The target is a Cache domain-containing protein.

Target sequence: MADLVQPRLLDYILQDMSARFDHALLNIGGELIHYPIHNTIFSSQSVRKYVYVTETQAVGKQILGSSLMDKDGNTLANQGLNVIKNDKGFLIGFEISVRLEATTNV

Starting binder: GEKIVIEPPKVPFWIQIGPKNPKLVDSPRFLENLAEFARKNPGAPGPISASDEEIEAFLDEQEAILEAEEAQ

The two are predicted to dock like this:
């Protein structure tokens, strides 16, 4: 039986969601600091967004959260954290997946 | 009937790393391999749970891969 939703529609949804993520805000020591999206990785039905704090940034400060934002400043994803930044780079990855779920009433 | 379901991961993964080659964190191959490493080493919500030795071995392997790619 042919599926109503074709794989291309899921690909477009992932691309559209990915395009919404403009930047990150990191809560460092209680202050919200702007970070760019470091990288975006697509898989078959998912997209991952990475945020990176370099080895020399925020050393000794507490990272209390990370949010992914659209260009208008709306929060699209949010994660509370409680990490003391050391002198290594801090890398956080957010993954959003899309899948097709069949219903039983067809 | 069909539904499209959006599922964020339960908790993002994170790690503090100090690669010898700072370009490692820019490599898409590394970032994919890191996600797989995180899946194999899930922590209590959040951080990758691998030991320092396991993390360093992973980084050494990834840096060797990057070096081989740059030599081509």
């Amino acid at each position: 039986m042919a599926d109503l939703v074709q794989p291309r529609l899921l690909d477009y949804i992932l691309q559209d969601m990915s395009a919404r993520f403009d930047h990150a805000l990191l809560n460092i020591g209680g202050e919200l600091i702007h970070y760019p999206i470091h990288n975006t990785i697509f898989s078959s039905q998912s997209v991952r967004k990475y945020v990176y704090v370099t080895e020399t940034q925020a050393v000794g400060k507490q990272i209390l959260g990370s949010s992914l934002m659209d260009k208008d400043g709306n929060t699209l994803a949010n994660q509370g954290l409680n990490v003391i930044k050391n002198d290594k780079g801090f890398l956080i990855g957010f993954e959003i997946s899309v899948r097709l779920e069949a219903t039983t009433n067809v | 009937g069909e539904k499209i379901v959006i599922e964020p991961p339960k908790v993002p993964f994170w790690i503090q790393i100090g690669p010898k080659n700072p370009k490692l964190v820019d490599s898409p191959r590394f970032l994919e391999n890191l996600a797989e490493f995180a899946r194999k080493n899930p922590g209590a919500p959040g951080p990758i749970s691998a030991s320092d030795e396991e993390i360093e071995a992973f980084l050494d392997e990834q840096e060797a891969i990057l070096e081989a790619e740059e030599a081509q």

All structures and binding outcomes described here are computed predictions, not measurements.

Round 1 makes the edits K3N and F13H in the starting binder, the first reference. Binder K3 pairs its backbone with target E101, while F13 pairs with target G93 and rests against Y50. The predicted affinity conferred by these edits trails far behind the reference's. No reliable bound structure emerges, so contacts cannot explain the loss.

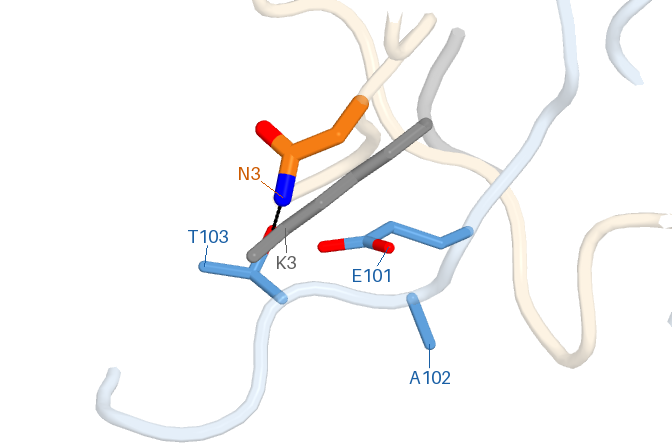
K3N beside target E101, A102 and T103, with the old side chain gray, the new one orange and target residues blue. Each close-up shows one of several predicted models, with close polar atoms joined by dashes; a bond that most other predictions lack is treated as absent in the text.

Round 2 combines I6V, E7K, V11L and I17V. Binder I6 touches target M17, E7 forms a salt bridge with target R99, V11 grazes target Q79, and I17 pairs with target G89. Predicted binding after these edits is greatly reduced, again without a dependable structure. Facing target R99 with a positive charge may contribute.

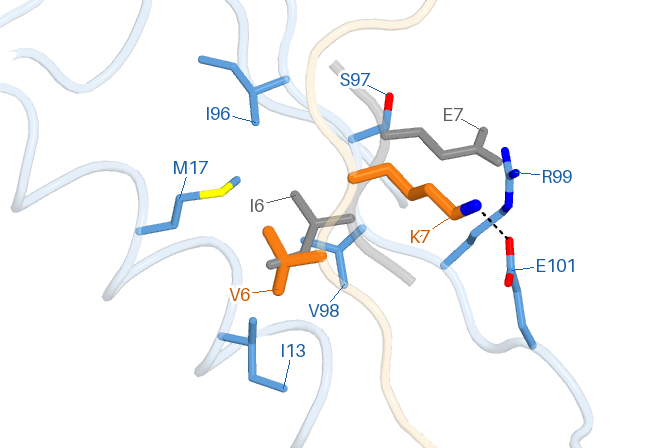
E7K and I6V near target M17, S97 and R99.

Round 3 rewrites the binder's second strand and the adjoining loop with P12S, F13W, W14I and I15Q. On the target, P12 contacts Q79, I92 and F94, W14 covers L81, V83, F90 and I92, and the backbones of F13 and I15 pair with G93 and L91. The variant is predicted to bind better and becomes the reference.

The strand has slipped by one residue. Binder V11 takes over from P12, S12 and I14 supply the backbone pairing, and W13 covers the same hydrophobic patch as the old tryptophan. Binder Q15 replaces Q16 in hydrogen bonding to target I84 and N86. The new register probably suits the target's strand better, though no single edit can be credited.

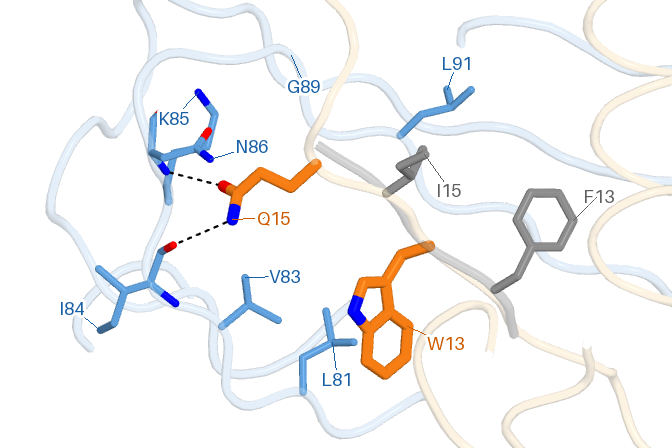
F13W and I15Q near target L81, V83, I84 and N86.

Round 4 tries V5I and G18K. Binder V5, in the first strand, lies against target R99 and E101, while loop residue G18 has no lasting contact. Swap in these edits and the design ends up a stronger predicted binder, making it the reference. Binder I5 keeps target R99 but leaves E101, and K18 reaches target K88. The added loop contact may help, presumably through the lysines' hydrocarbon stems, since their charges repel.

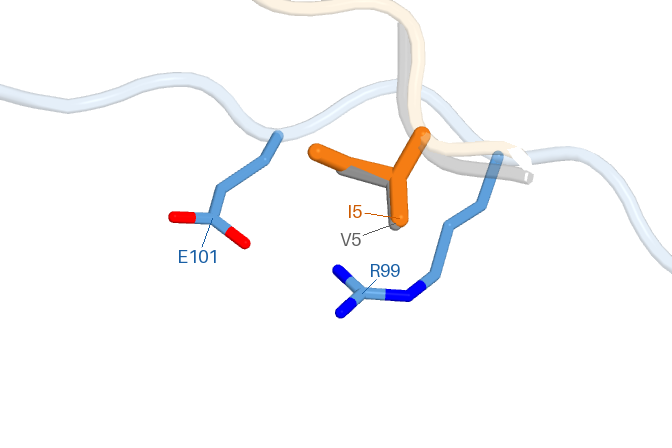
V5I beside target R99 and E101.

Round 5 introduces S12D and I17L. Binder S12 offers only backbone pairing with target G93, while I17 touches target Y52 and G89. Set against the reference, the variant is a stronger binder in the prediction, and both edits carry forward. Binder D12 keeps the pairing and adds a salt bridge to target R48, and L17 trades target Y52 for L91. Either the complementary charge or the new hydrophobic contact could explain the gain.

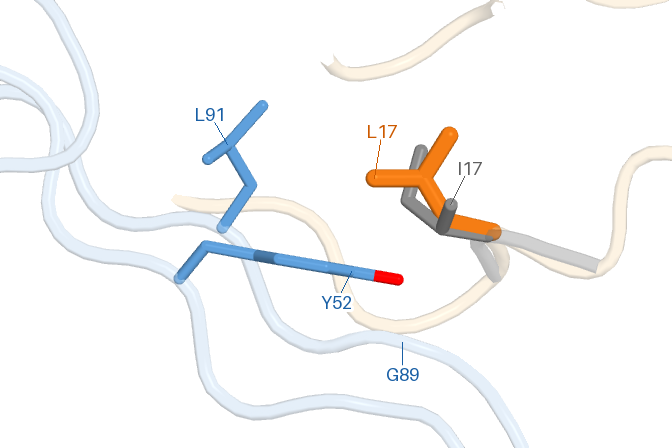
I17L among target Y52, G89 and L91.

Round 6 applies E2F, P9N, K18Y and V25G. Binder E2 hydrogen bonds to the backbone of target D3 and V5. Binder P9 meets target I96, K18 meets target E55 and K88, and V25, in the first helix, meets target Y52. For this variant, computed affinity declines sharply. Binder F2 loses the hydrogen bonds, N9 only skims the surface and G25 gives up target Y52, while Y18 keeps its neighbors. Several losses probably add up.

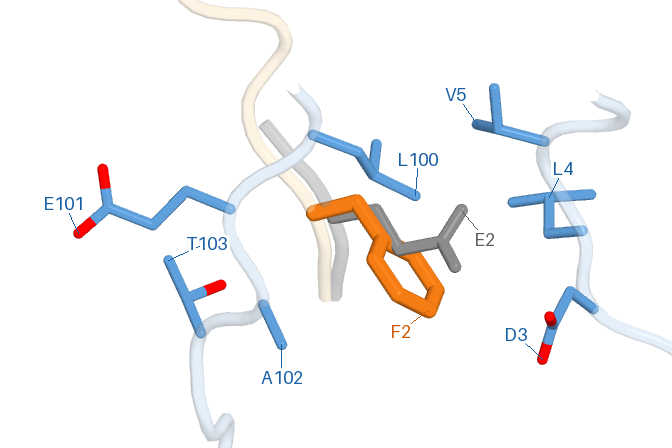
E2F near target D3, L4, V5 and L100.

Round 7 tests I4N, D12G, D26T and L31F. Binder I4 nestles against target V5, L10 and I13, D12 bridges to target R48, and D26 brushes target H38 and N39. In the second helix, binder L31 contacts target N39, I41 and Y50. The modelled affinity falls far short of the reference's. The binder shifts, N4 and G12 nearly disengage, and T26 holds no contact, although F31 reaches more of the target. Losing a hydrophobic anchor and a salt bridge is a plausible cause.

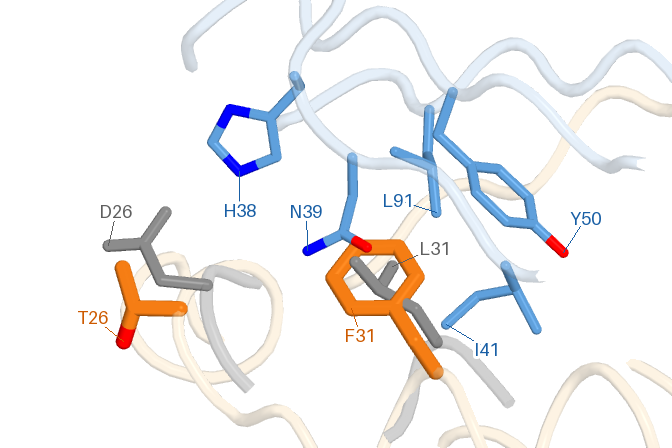
L31F and D26T near target H38, N39, I41 and Y50.

Round 8 pairs V25N with L31H, at binder helix positions that cover target Y52 and target N39, I41 and Y50, respectively. Expected binding after these edits is much reduced. Binder N25 hardly reaches the target, and H31 moves to target H38 and Y52, hydrogen bonding to the former. That bond apparently cannot replace nonpolar packing on this surface.

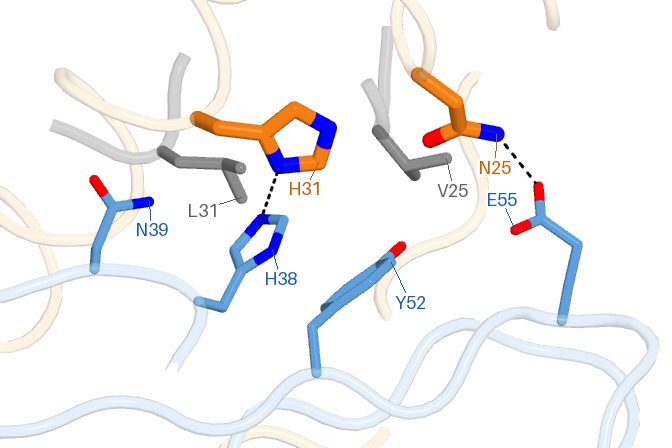
L31H and V25N near target H38, N39, Y52 and E55, with the old binder overlaid on the new pose.

Round 9 makes I5V, I14W, L17I and K18M. Binder I5, I14 and L17 pair with target R99, L91 and G89, and K18 lies by target E55 and K88. The variant is predicted to bind far worse. Binder V5 stays paired, but the pose changes, W14 and I17 lose their backbone bonds, and M18 moves to target V83. Since binder V5 and I17 both served in earlier references, suspicion falls on the bulky W14 or on M18.

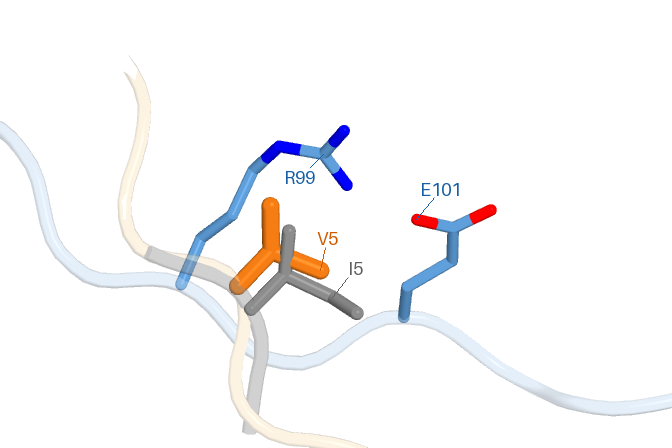
I5V beside target R99 and E101.

Round 10 brings K3I, V11A, Q15S and R39H. Binder K3 pairs with target E101, V11 contacts target Q79, I92 and F94, and Q15 bonds to target I84 and N86. Binder R39 bridges to target E95 but sits near the like-charged target R48. With these swapped in, the design is expected to bind much like the reference, which stays. Binder I3 remains paired, A11 loses target I92, and S15 loses its hydrogen bonds. Binder H39 hydrogen bonds to target E95, and relief of the repulsion may offset the losses.

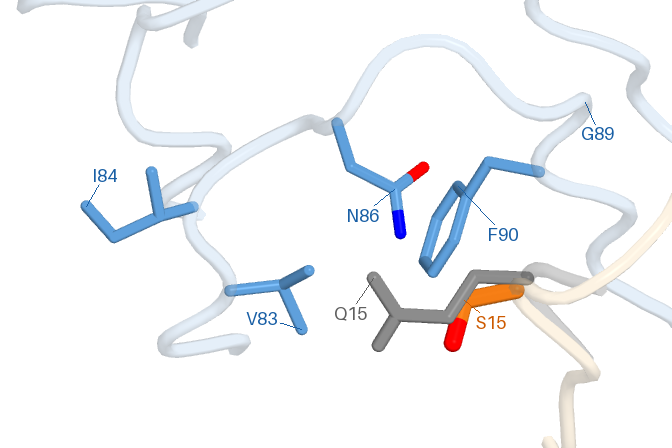
Q15S near target I84, N86 and F90.

Round 11 combines E2D, K3A, I4M and L31F. Binder E2 and I4 engage the target's N-terminal segment, K3 pairs with target E101, and L31 covers target N39, I41 and Y50. Set against the reference, the variant is a roughly equivalent predicted binder and is not kept. Binder D2 loses its hydrogen bonds and A3 stays paired. Binder M4 touches target V5, I13, V98 and L100, and F31 adds target H38 and L91. Both sites seem to accept other hydrophobic residues, suggesting L31F was not the main problem in round 7.

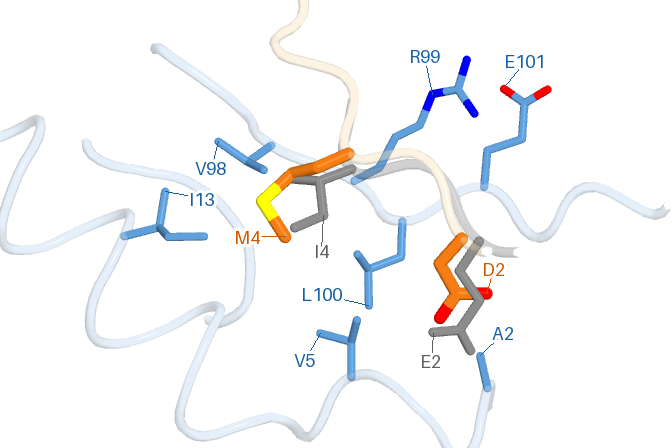
E2D and I4M near target V5, I13, V98 and L100.

Round 12 tries P9D, L17F, K18M and V25E. Binder P9 touches target I96, L17 touches target G89 and L91, K18 touches target E55 and K88, and V25 touches target Y52. For this variant, predicted affinity drops steeply. Binder D9 and E25 retain their contacts, but F17 and M18 merely graze target K88. Release of this loop probably matters, though the added charges may also cost something.

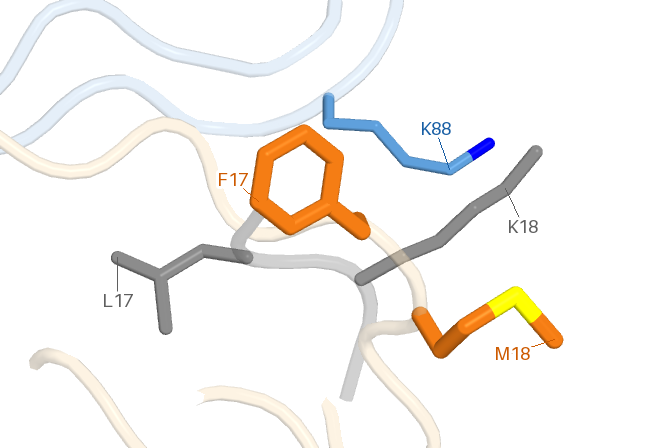
L17F and K18M near target K88, with the old binder overlaid on the new pose.

Round 13 introduces E2M, V11A, L34Y and A35G. Binder E2 holds the target's N-terminus, V11 meets target Q79, I92 and F94, L34 meets target Y50 and L91, and A35 meets target R48 and Y50. The computed affinity about equals that of the reference, which stands. Binder M2 settles along target L100 to A102 and Y34 keeps both partners, while A11 and G35 make less contact. Alanine again appears tolerable at binder position 11.

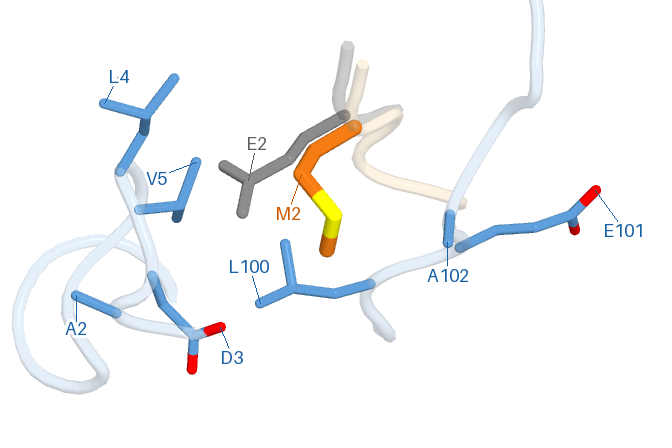
E2M near target D3, V5, L100 and A102.

Round 14 applies D12P and Q15I. Binder D12 bonds to target R48 and G93, and Q15 to target I84 and N86. Predicted binding after these edits is reduced. Binder P12 now sits on target Q79 and F94, W13 pairs with target G93, and I15 pairs with target L91, restoring the starting register. Proline has no amide hydrogen to donate in strand pairing, which may drive the slip, and the salt bridge is gone too.

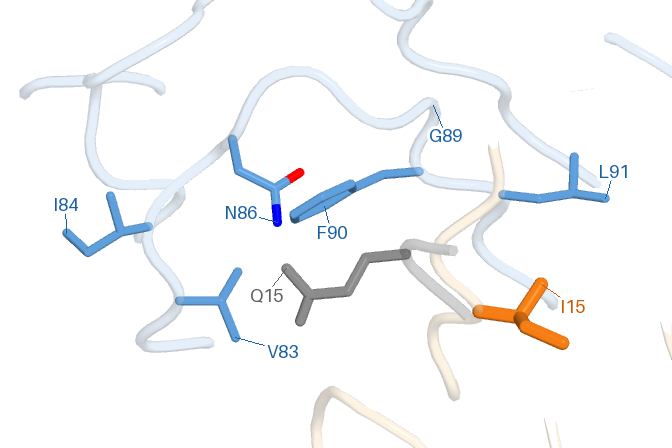
Q15I near target I84, N86, F90 and L91.

Round 15 tests E2V and V11N. Binder E2 bonds to the backbone of target D3 and V5, and V11 rests on target Q79, I92 and F94. The variant is modelled to bind worse. Binder V2 touches only target L100, while N11 keeps its neighbors and adds a hydrogen bond to target S66. Rounds 11 and 13 lose E2's bonds without a net penalty, so a polar amide against hydrophobic residues is the likelier cause.

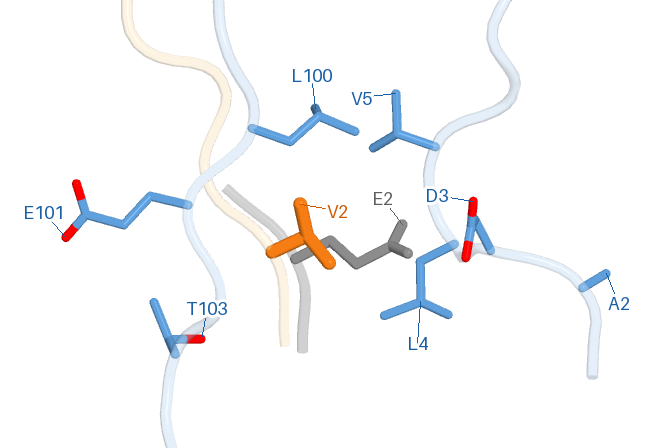
E2V near target D3, V5 and L100.

Round 16 makes G1A, K18Q, L34F and A35L. Binder G1 pairs with target T103, K18 contacts target E55 and K88, and L34 and A35 together cover target R48, Y50 and L91. Swap these in and the design ends up a far weaker predicted binder. Binder A1 loses a hydrogen bond and Q18 leaves target E55, while F34 and L35 keep their partners. These modest changes do not explain so large a drop.

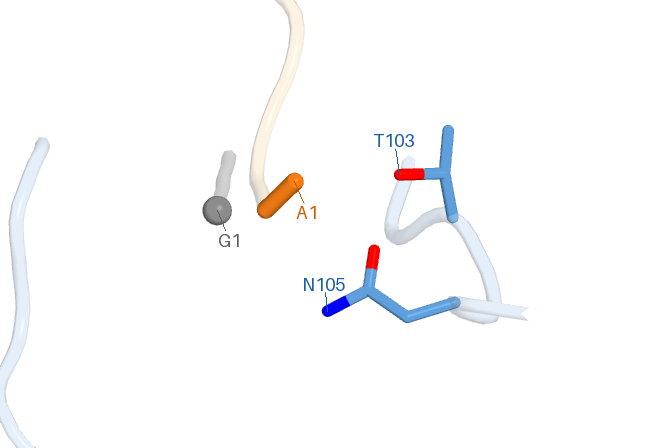
G1A beside target T103 and N105.

Round 17 pairs I14Y with E32D. Binder I14 shares backbone bonding with target L91, and E32 leans on target I41. Set against the reference, the variant is a much weaker binder in the prediction. Both new residues make only glancing contact, and binder L34 loses target Y50 and L91. As in round 9, a large aromatic at position 14 may disrupt strand pairing, although the shorter D32 could contribute.

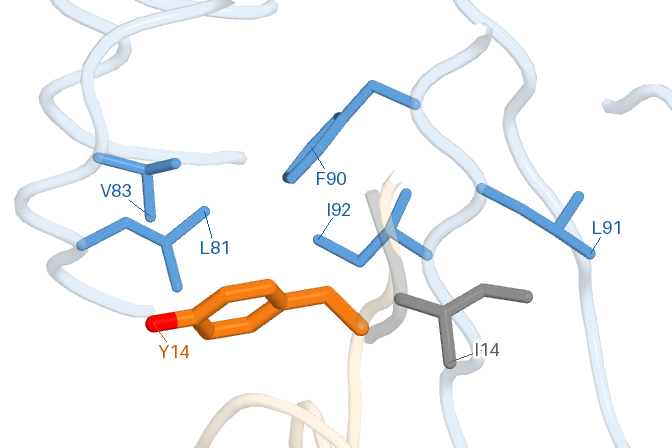
I14Y near target F90, L91 and I92.

The best design is the reference from round 5, predicted to bind far better than the start, with a confidently modelled interface. Relative to the start it carries V5I, P12D, F13W, W14I, I15Q, I17L and G18K.

Final binder: GEKIIIEPPKVDWIQQLKPKNPKLVDSPRFLENLAEFARKNPGAPGPISASDEEIEAFLDEQEAILEAEEAQ

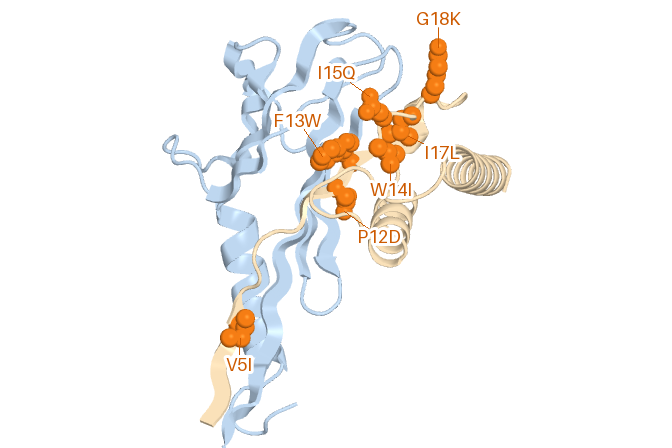
The final complex, with the target pale blue, the binder pale orange and side chains that differ from the start as orange spheres.

The predictions favor a binder that pairs its backbone along target G89 to T103, in the register placing binder W13 on target L81, V83, F90 and I92. They favor acidic residues at binder positions 7 and 12, opposite target R99 and R48, and nonpolar ones at 4, 11, 25 and 31. The preferred strand end and loop have aliphatic residues at 14 and 17, glutamine at 15 and lysine at 18. Binder positions 2, 3 and 39 appear more forgiving.

Because the edits always come in groups, each preference is an inference. On that evidence, avoid proline at binder position 12, large aromatics at 14 and 17, a positive charge at 7, and polar side chains at the nonpolar anchors, even when they offer a new hydrogen bond.